The target was a bacterial type II toxin-antitoxin system toxin of the PemK/MazF family.

Target sequence: MNPKSGEVWLADLGLAAKTRPVVIVSRDDANPPRALTIYVPLTTQNRNSPYEVTLPKLRFLNKDSVANVQGLRSIPTVRLERKLGDLPTIVMKQIKPAIAFALDLEMKSD

Starting minibinder: SRPFDPDDPRDRERVALYRALFRANARDARRQGVDPREAVRAVYDFLRPLATPGRQATLDEQYREL

Folding the sequences together gives this model.
């Protein structure tokens, strides 16, 4: 199993008896040094904040969702249970800048 | 870019943010039966190239403190 950046999976996050949708953000690597994947959780609870990337309507998600970049985590790759689909490239291009903004990884040079 | 200032609230908030992220990942790893150091390292490796050099130094410091 080799999840790729931009894929949406149902994942067992160990929270209650429910799987949750996540988007994969880790680099594509056929031979990763660890069996861990980096993800951003998807949620229907939209707080209309800069820490959320709004998703378009997607056939594989029943409800309108956002990517909550504040929830960025690592997870054992084996906990990714089922691929649901892919996020559009335009949305994926918004995610890494949103992560950098939310974690203050970039610096203004004014 | 200005030097890190421990009395500047923005710099303190950034340190707290990185520390909280690493601690959240360690907590998740323990719940999932994963070595917390491996989980934190994976997140650190993902974030470091996204950061400017000054932010990398802060990430490095917070990662080493765990």
């Amino acid at each position: 199993m080799n999840p790729k950046s931009g894929e949406v999976w149902l994942a067992d996050l160990g929270l209650a008896a429910k799987t949750r949708p996540v988007v994969i953000v880790s680099r594509d690597d056929a031979n990763p040094p660890r069996a861990l994947t980096i993800y951003v959780p998807l949620t229907t609870q939209n707080r209309n904040s800069p820490y959320e990337v709004t998703l378009p309507k997607l056939r594989f998600l029943n409800k309108d969702s956002v990517a909550n970049v504040q929830g960025l985590r690592s997870i054992p790759t084996v906990r990714l249970e089922r691929k649901l689909g892919d996020l559009p490239t335009i949305v994926m291009k918004q995610i890494k800048p949103a992560i950098a903004f939310a974690l203050d990884l970039e610096m203004k040079s004014d | 870019s200005r030097p890190f200032d421990p009395d500047d609230p923005r710099d303190r908030e950034r340190v707290a943010l990185y520390r909280a992220l690493f601690r959240a990942n360690a907590r998740d790893a323990r719940r999932q039966g994963v070595d917390p150091r491996e989980a934190v390292r994976a997140v650190y490796d993902f974030l470091r190239p996204l950061a400017t050099p000054g932010r990398q130094a802060t990430l490095d410091e917070q990662y080493r403190e765990l």

All structures and binding effects described here came from computation rather than experiment.

## Step 1: A39Y

The A39Y mutation made the binder a much poorer predicted binder. A39, in helix 2, formed a backbone hydrogen bond with target S74. Tyrosine kept that bond and added contacts with target L36 and P76, but binder V34 lost its hold on P76. The ring probably crowded a place where the two chains approached closely. The starting design remained the running best.

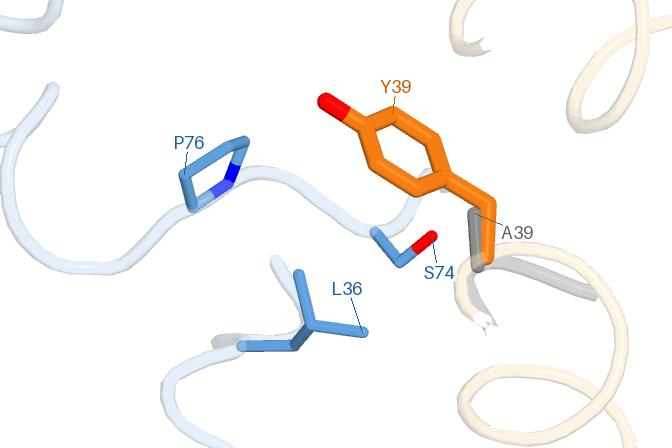
Binder mutation A39Y near target L36, S74 and P76, with the old side chain gray, the new one orange and target residues blue. Throughout, dashed lines are the polar contacts of just the one model drawn; the text goes by what most predictions agree on, which may be fewer bonds.

## Step 2: L21I

With L21I, predicted binding was essentially unchanged. Leucine in helix 1 rested against target L103, whereas isoleucine only grazed target L72 and R73. Binder Y18 also lost its hydrogen bond to the target L103 backbone, and binder F46 left target S26. These particular contacts seemed dispensable, but the mutation offered no advantage and was not kept.

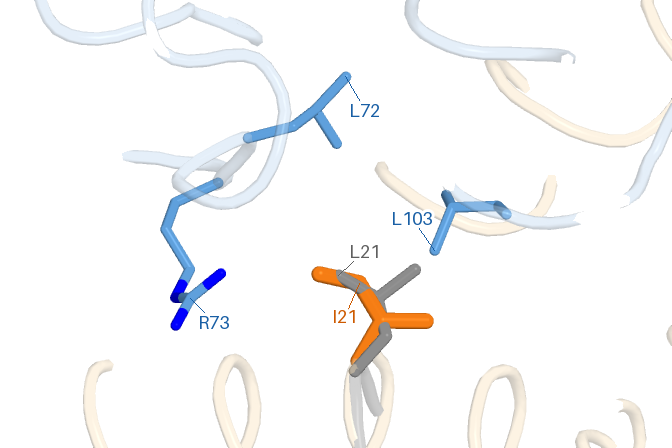
Binder mutation L21I with target L72, R73 and L103.

## Step 3: D45P

The D45P variant was predicted to bind worse. Aspartate in helix 2 formed a salt bridge with target R34, while proline made no consistent contact. Nearby contacts shifted too: binder L47 and L50 reached target L72 and K96, respectively, and binder E38 stopped packing against target R34. Proline lacks the amide hydrogen used in helical hydrogen bonding, so a disturbed helix may have mattered alongside the missing charge.

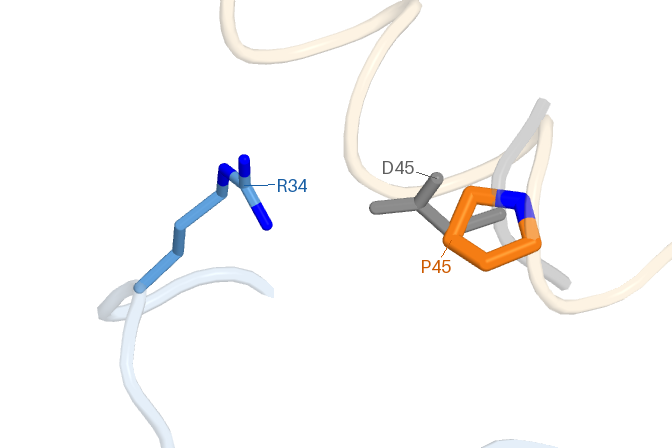
Binder mutation D45P beside target R34.

## Step 4: L47F

L47F gave a far poorer predicted binder. Leucine in helix 2 touched target L103, and phenylalanine spread across target L72, I99, L103 and L105. Binder F46 gained a backbone hydrogen bond to target R27, while binder R14 no longer packed against target D104. Although the ring suited this nonpolar patch chemically, its extra contacts may have reflected crowding more than a good fit.

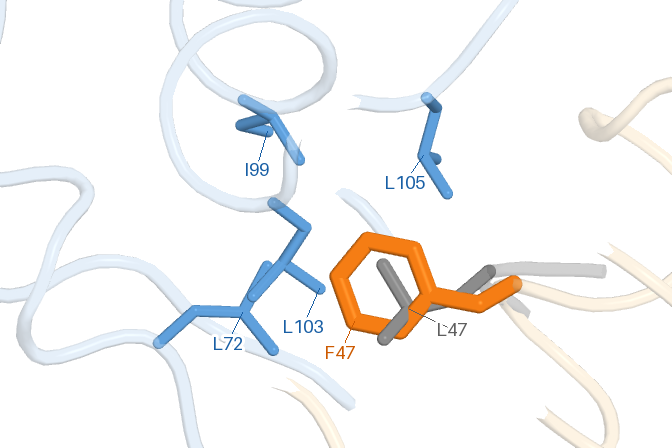
Binder mutation L47F among target L72, I99, L103 and L105.

## Step 5: N25T

After N25T, the design was predicted to bind worse. Asparagine in helix 1 lay against target R73 and hydrogen-bonded to the backbone of target S74. Threonine hardly reached either, and binder V43 and F46 lost contact with target S74 and S26, respectively. Polarity alone was apparently insufficient, since the shorter threonine could not reproduce the amide's bond.

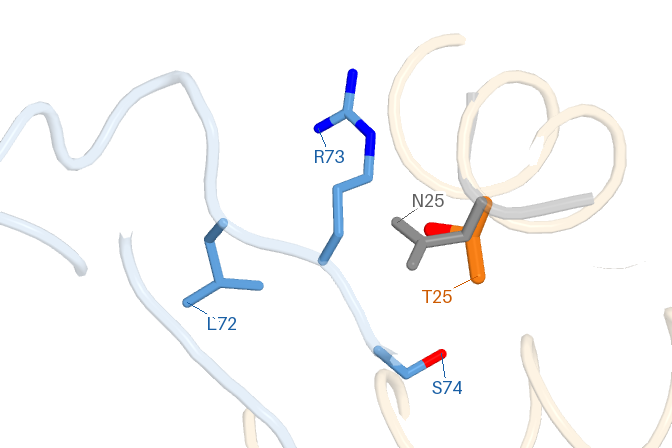
Binder mutation N25T with target L72, R73 and S74.

## Step 6: E38P

E38P left predicted binding about the same. Glutamate in helix 2 both packed against target R34 and formed a salt bridge with it; proline retained only the packing. Binder D45 also lost its bridge to that arginine, while the positively charged binder R41 was no longer close to it. Lost attraction and relieved repulsion may have offset each other. The running best kept E38.

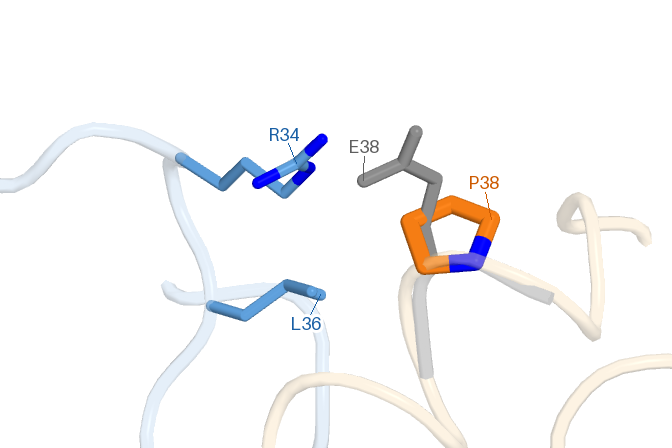
Binder mutation E38P near target R34 and L36.

## Step 7: V43D

The V43D design was a much poorer predicted binder. Valine in helix 2 sat against R73 and S74 on a target strand. With aspartate, the complex could not be modelled confidently, so its new contacts were unknown. A plausible cause was the cost of stripping water from a carboxylate in a packed site, even with an arginine nearby.

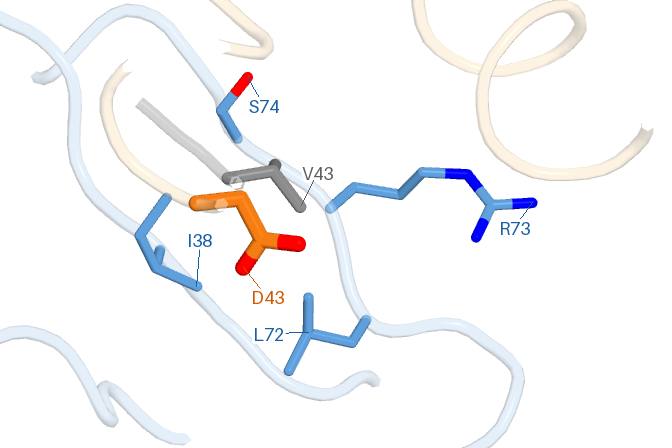
The V43D binder variant overlaid on the earlier design's pose, with target I38, L72, R73 and S74.

## Step 8: L17V

With L17V, the binder was predicted to bind worse. Leucine in helix 1 packed against L103 in a target helix, and valine only brushed it. Valine preserved the nonpolar character but was one carbon shorter, which suggested that reach mattered here. Its lower preference for helices may also have contributed.

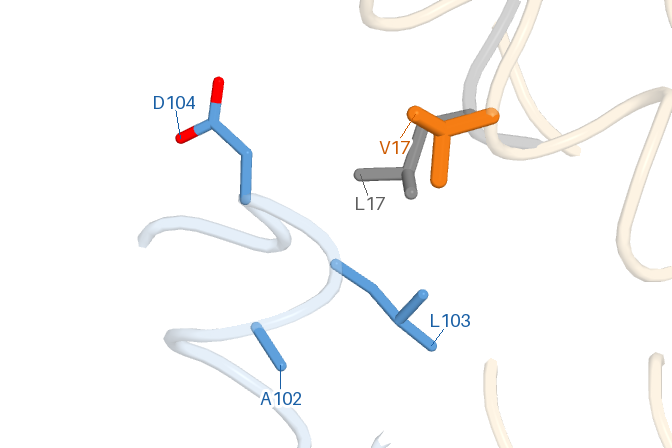
Binder mutation L17V with target A102, L103 and D104.

## Step 9: R14K

R14K produced a poorer predicted binder. Both arginine and lysine, extending from helix 1, packed against target D104 and formed a salt bridge with it, so the contacts did not explain the difference. Arginine's flat guanidinium group can offer a carboxylate two well-aligned hydrogen bonds, a geometry that lysine may have failed to match.

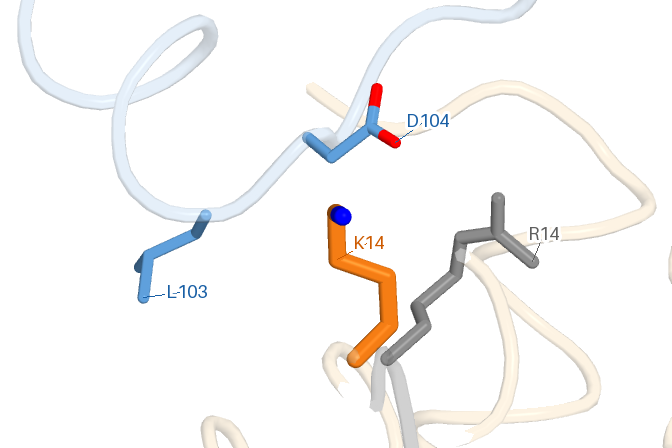
Binder mutation R14K beside target L103 and D104.

## Step 10: L17F

The L17F variant was predicted to bind far worse. Phenylalanine contacted target L103 just as leucine had, leaving no obvious cause among the contacts. Taken with L17V, the result suggested a helix 1 site sensitive to size and shape, where valine fell short and a rigid ring was too bulky.

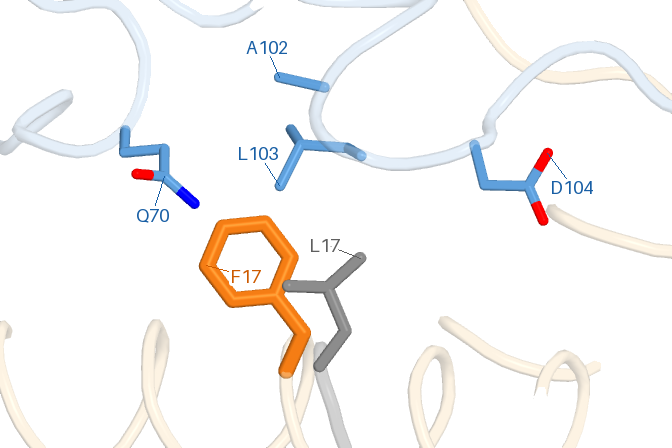
Binder mutation L17F with target Q70, A102, L103 and D104.

## Step 11: E38D

E38D made little difference to predicted binding. The shorter acid kept both the packing and the salt bridge with target R34. As with E38P, binder D45 lost its bridge to that arginine and binder R41 was no longer near it. Position 38 thus appeared tolerant, with or without a charge, and the starting design was still the running best.

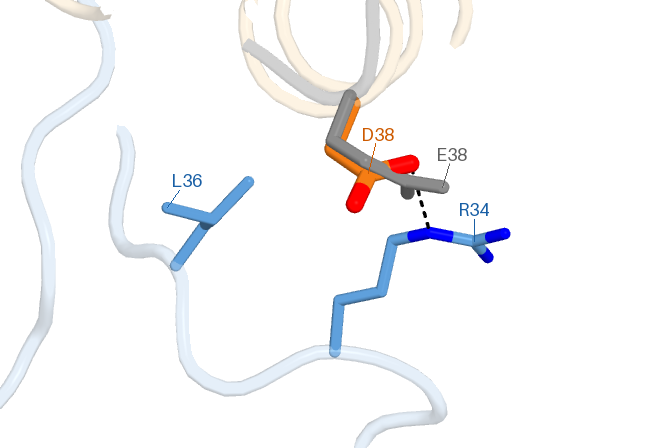
Binder mutation E38D near target R34 and L36.

## Step 12: Q32F

Q32F yielded a better predicted binder. Glutamine, at the end of helix 1, hydrogen-bonded to the backbone of target L13 and touched target R79. Phenylalanine gave up the bond but packed against target L13, I75, P76 and R79, and binder A24 gained a contact with target R73. The ring probably covered this largely nonpolar patch well enough to outweigh the lost hydrogen bond. This design became the running best, and subsequent variants carried F32.

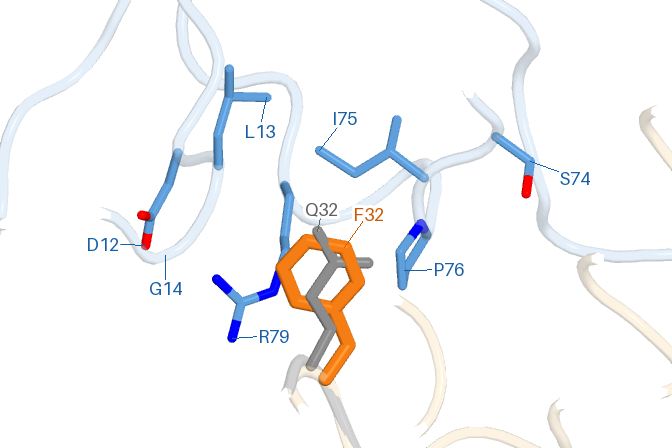
Binder mutation Q32F among target D12, L13, G14, S74, I75, P76 and R79.

## Step 13: R14N

Added to the Q32F design, R14N was predicted to bind worse. Asparagine still touched target D104, but a neutral hydrogen bond replaced arginine's salt bridge. Binder R10 formed its own bridge to D104 and binder Y18 packed against target L103, while binder T52 lost a hydrogen bond to target E106. The substitute bridge apparently did not make up for the original arginine.

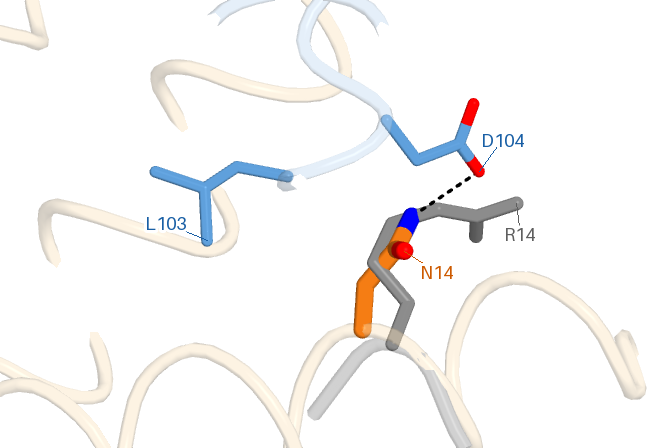
Binder mutation R14N beside target L103 and D104.

## Step 14: R14E

The charge reversal R14E made for a far poorer predicted binder. Where arginine had paired with target D104, glutamate placed one negative charge close to another. Repulsion likely explained why this loss was larger than those with lysine or asparagine. Together, the substitutions pointed to a preference for arginine itself, beyond simple positive charge.

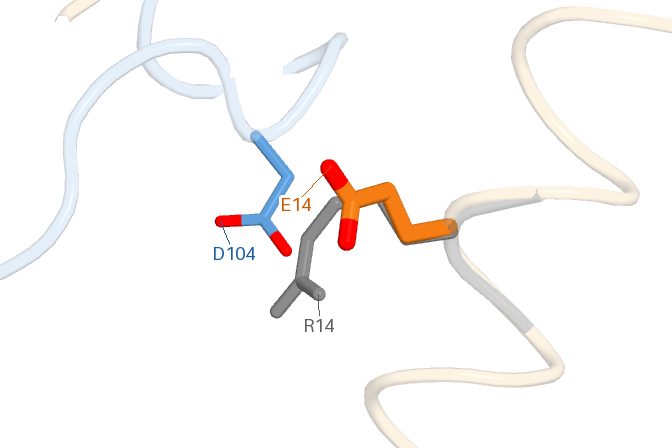
Binder mutation R14E facing target D104.

## Step 15: S1N

With S1N, the design was predicted to bind worse. The N-terminal serine only skimmed target E106, and asparagine only skimmed target M107. Binder T52 lost its hydrogen bond to target E106, and binder R55 exchanged packing on E106 for a bond to its backbone. Binder A24 also left target R73. Any effect was probably indirect, since neither terminal residue made substantial contact.

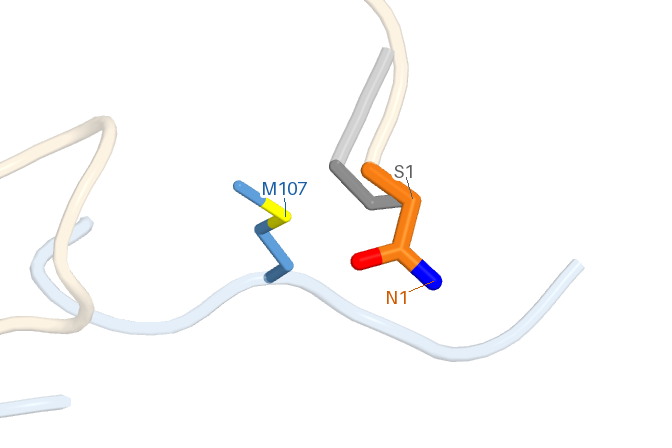
Binder mutation S1N near target M107.

## Step 16: S1Y

S1Y gave a much poorer predicted binder. Tyrosine made no lasting contact with the target, and the hydrogen bond between binder T52 and target E106 again disappeared. Both replacements for serine may have unsettled this region, although the contacts did not account for so large a loss. The Q32F design remained the running best.

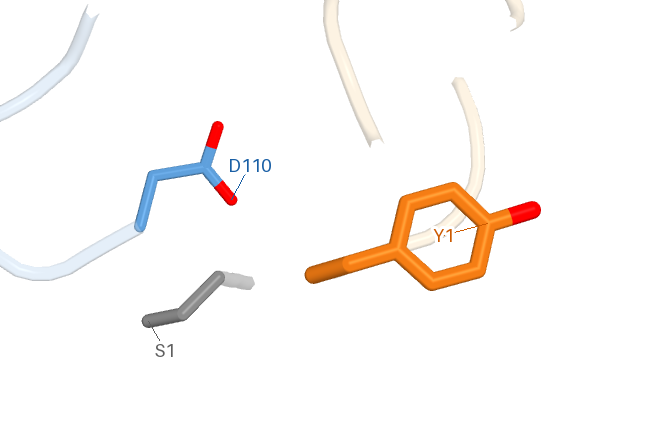
Binder mutation S1Y with target D110.

## Step 17: Y18S

The Y18S variant was predicted to bind worse. Tyrosine in helix 1 hydrogen-bonded to the backbone of target D104 and lay against target L105, whereas serine made only a glancing contact with target L103. Binder L21 and L50 picked up target L72 and K96, respectively, and binder F46 lost target S26. Serine kept a hydroxyl but presumably needed the ring to deliver it and to supply packing.

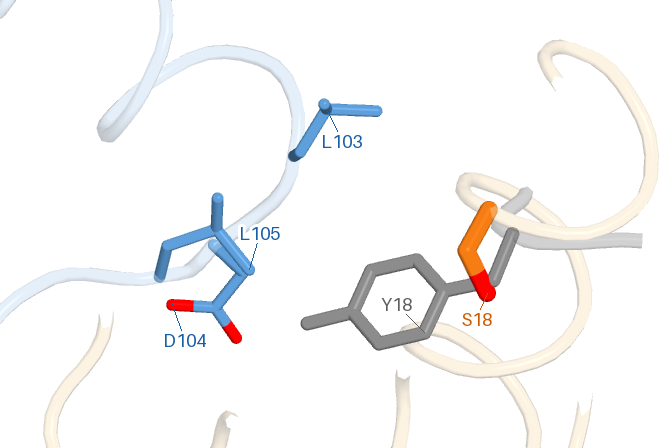
Binder mutation Y18S with target L103, D104 and L105.

## Step 18: T52S

T52S made the design a better predicted binder. In the loop between helices 2 and 3, serine kept threonine's contacts: a backbone-to-backbone hydrogen bond with target L105, plus packing and a hydrogen bond with target E106. Binder L50 newly touched target M107. Removing a methyl group may have let the loop settle more comfortably, though the contacts did not establish this. The variant became the running best.

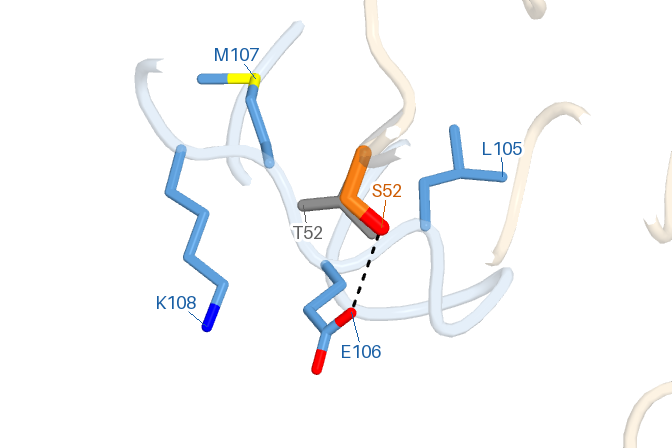
Binder mutation T52S with target L105, E106, M107 and K108.

## What the predictions favored

The best design overall combined Q32F and T52S. It was predicted to bind better than the starting design, with a confidently modelled interface.

Final minibinder: SRPFDPDDPRDRERVALYRALFRANARDARRFGVDPREAVRAVYDFLRPLASPGRQATLDEQYREL

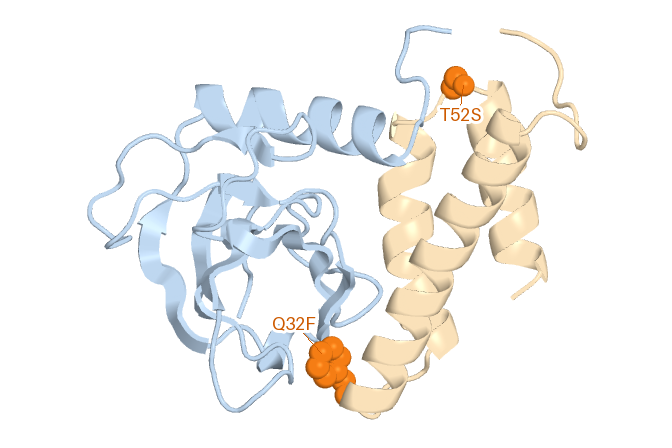
The final complex, with the target pale blue, the binder pale orange and side chains that differ from the start as orange spheres.

Around target L103 to E106, the predictions favored binder R14 paired with D104, leucines at binder positions 17 and 47 against L103, and binder Y18 for both packing and backbone hydrogen bonding. Serine was preferred to threonine at binder position 52. Along target R73 to P76, they favored a small residue at binder position 39, nonpolar V43, the amide of N25, and an aromatic ring at 32 that also reached target L13 and R79. Binder F46 and R55 made extensive contacts but were never varied, while positions 21 and 38 tolerated the changes tried.

The predictions argued against aromatic bulk at binder positions 17, 39 and 47, shorter side chains at 14, 17, 18 and 25, acids at 14 and 43, proline at 45, and larger residues in place of S1. They favored added bulk only at position 32, where a nonpolar patch of the target seemed to have room for it.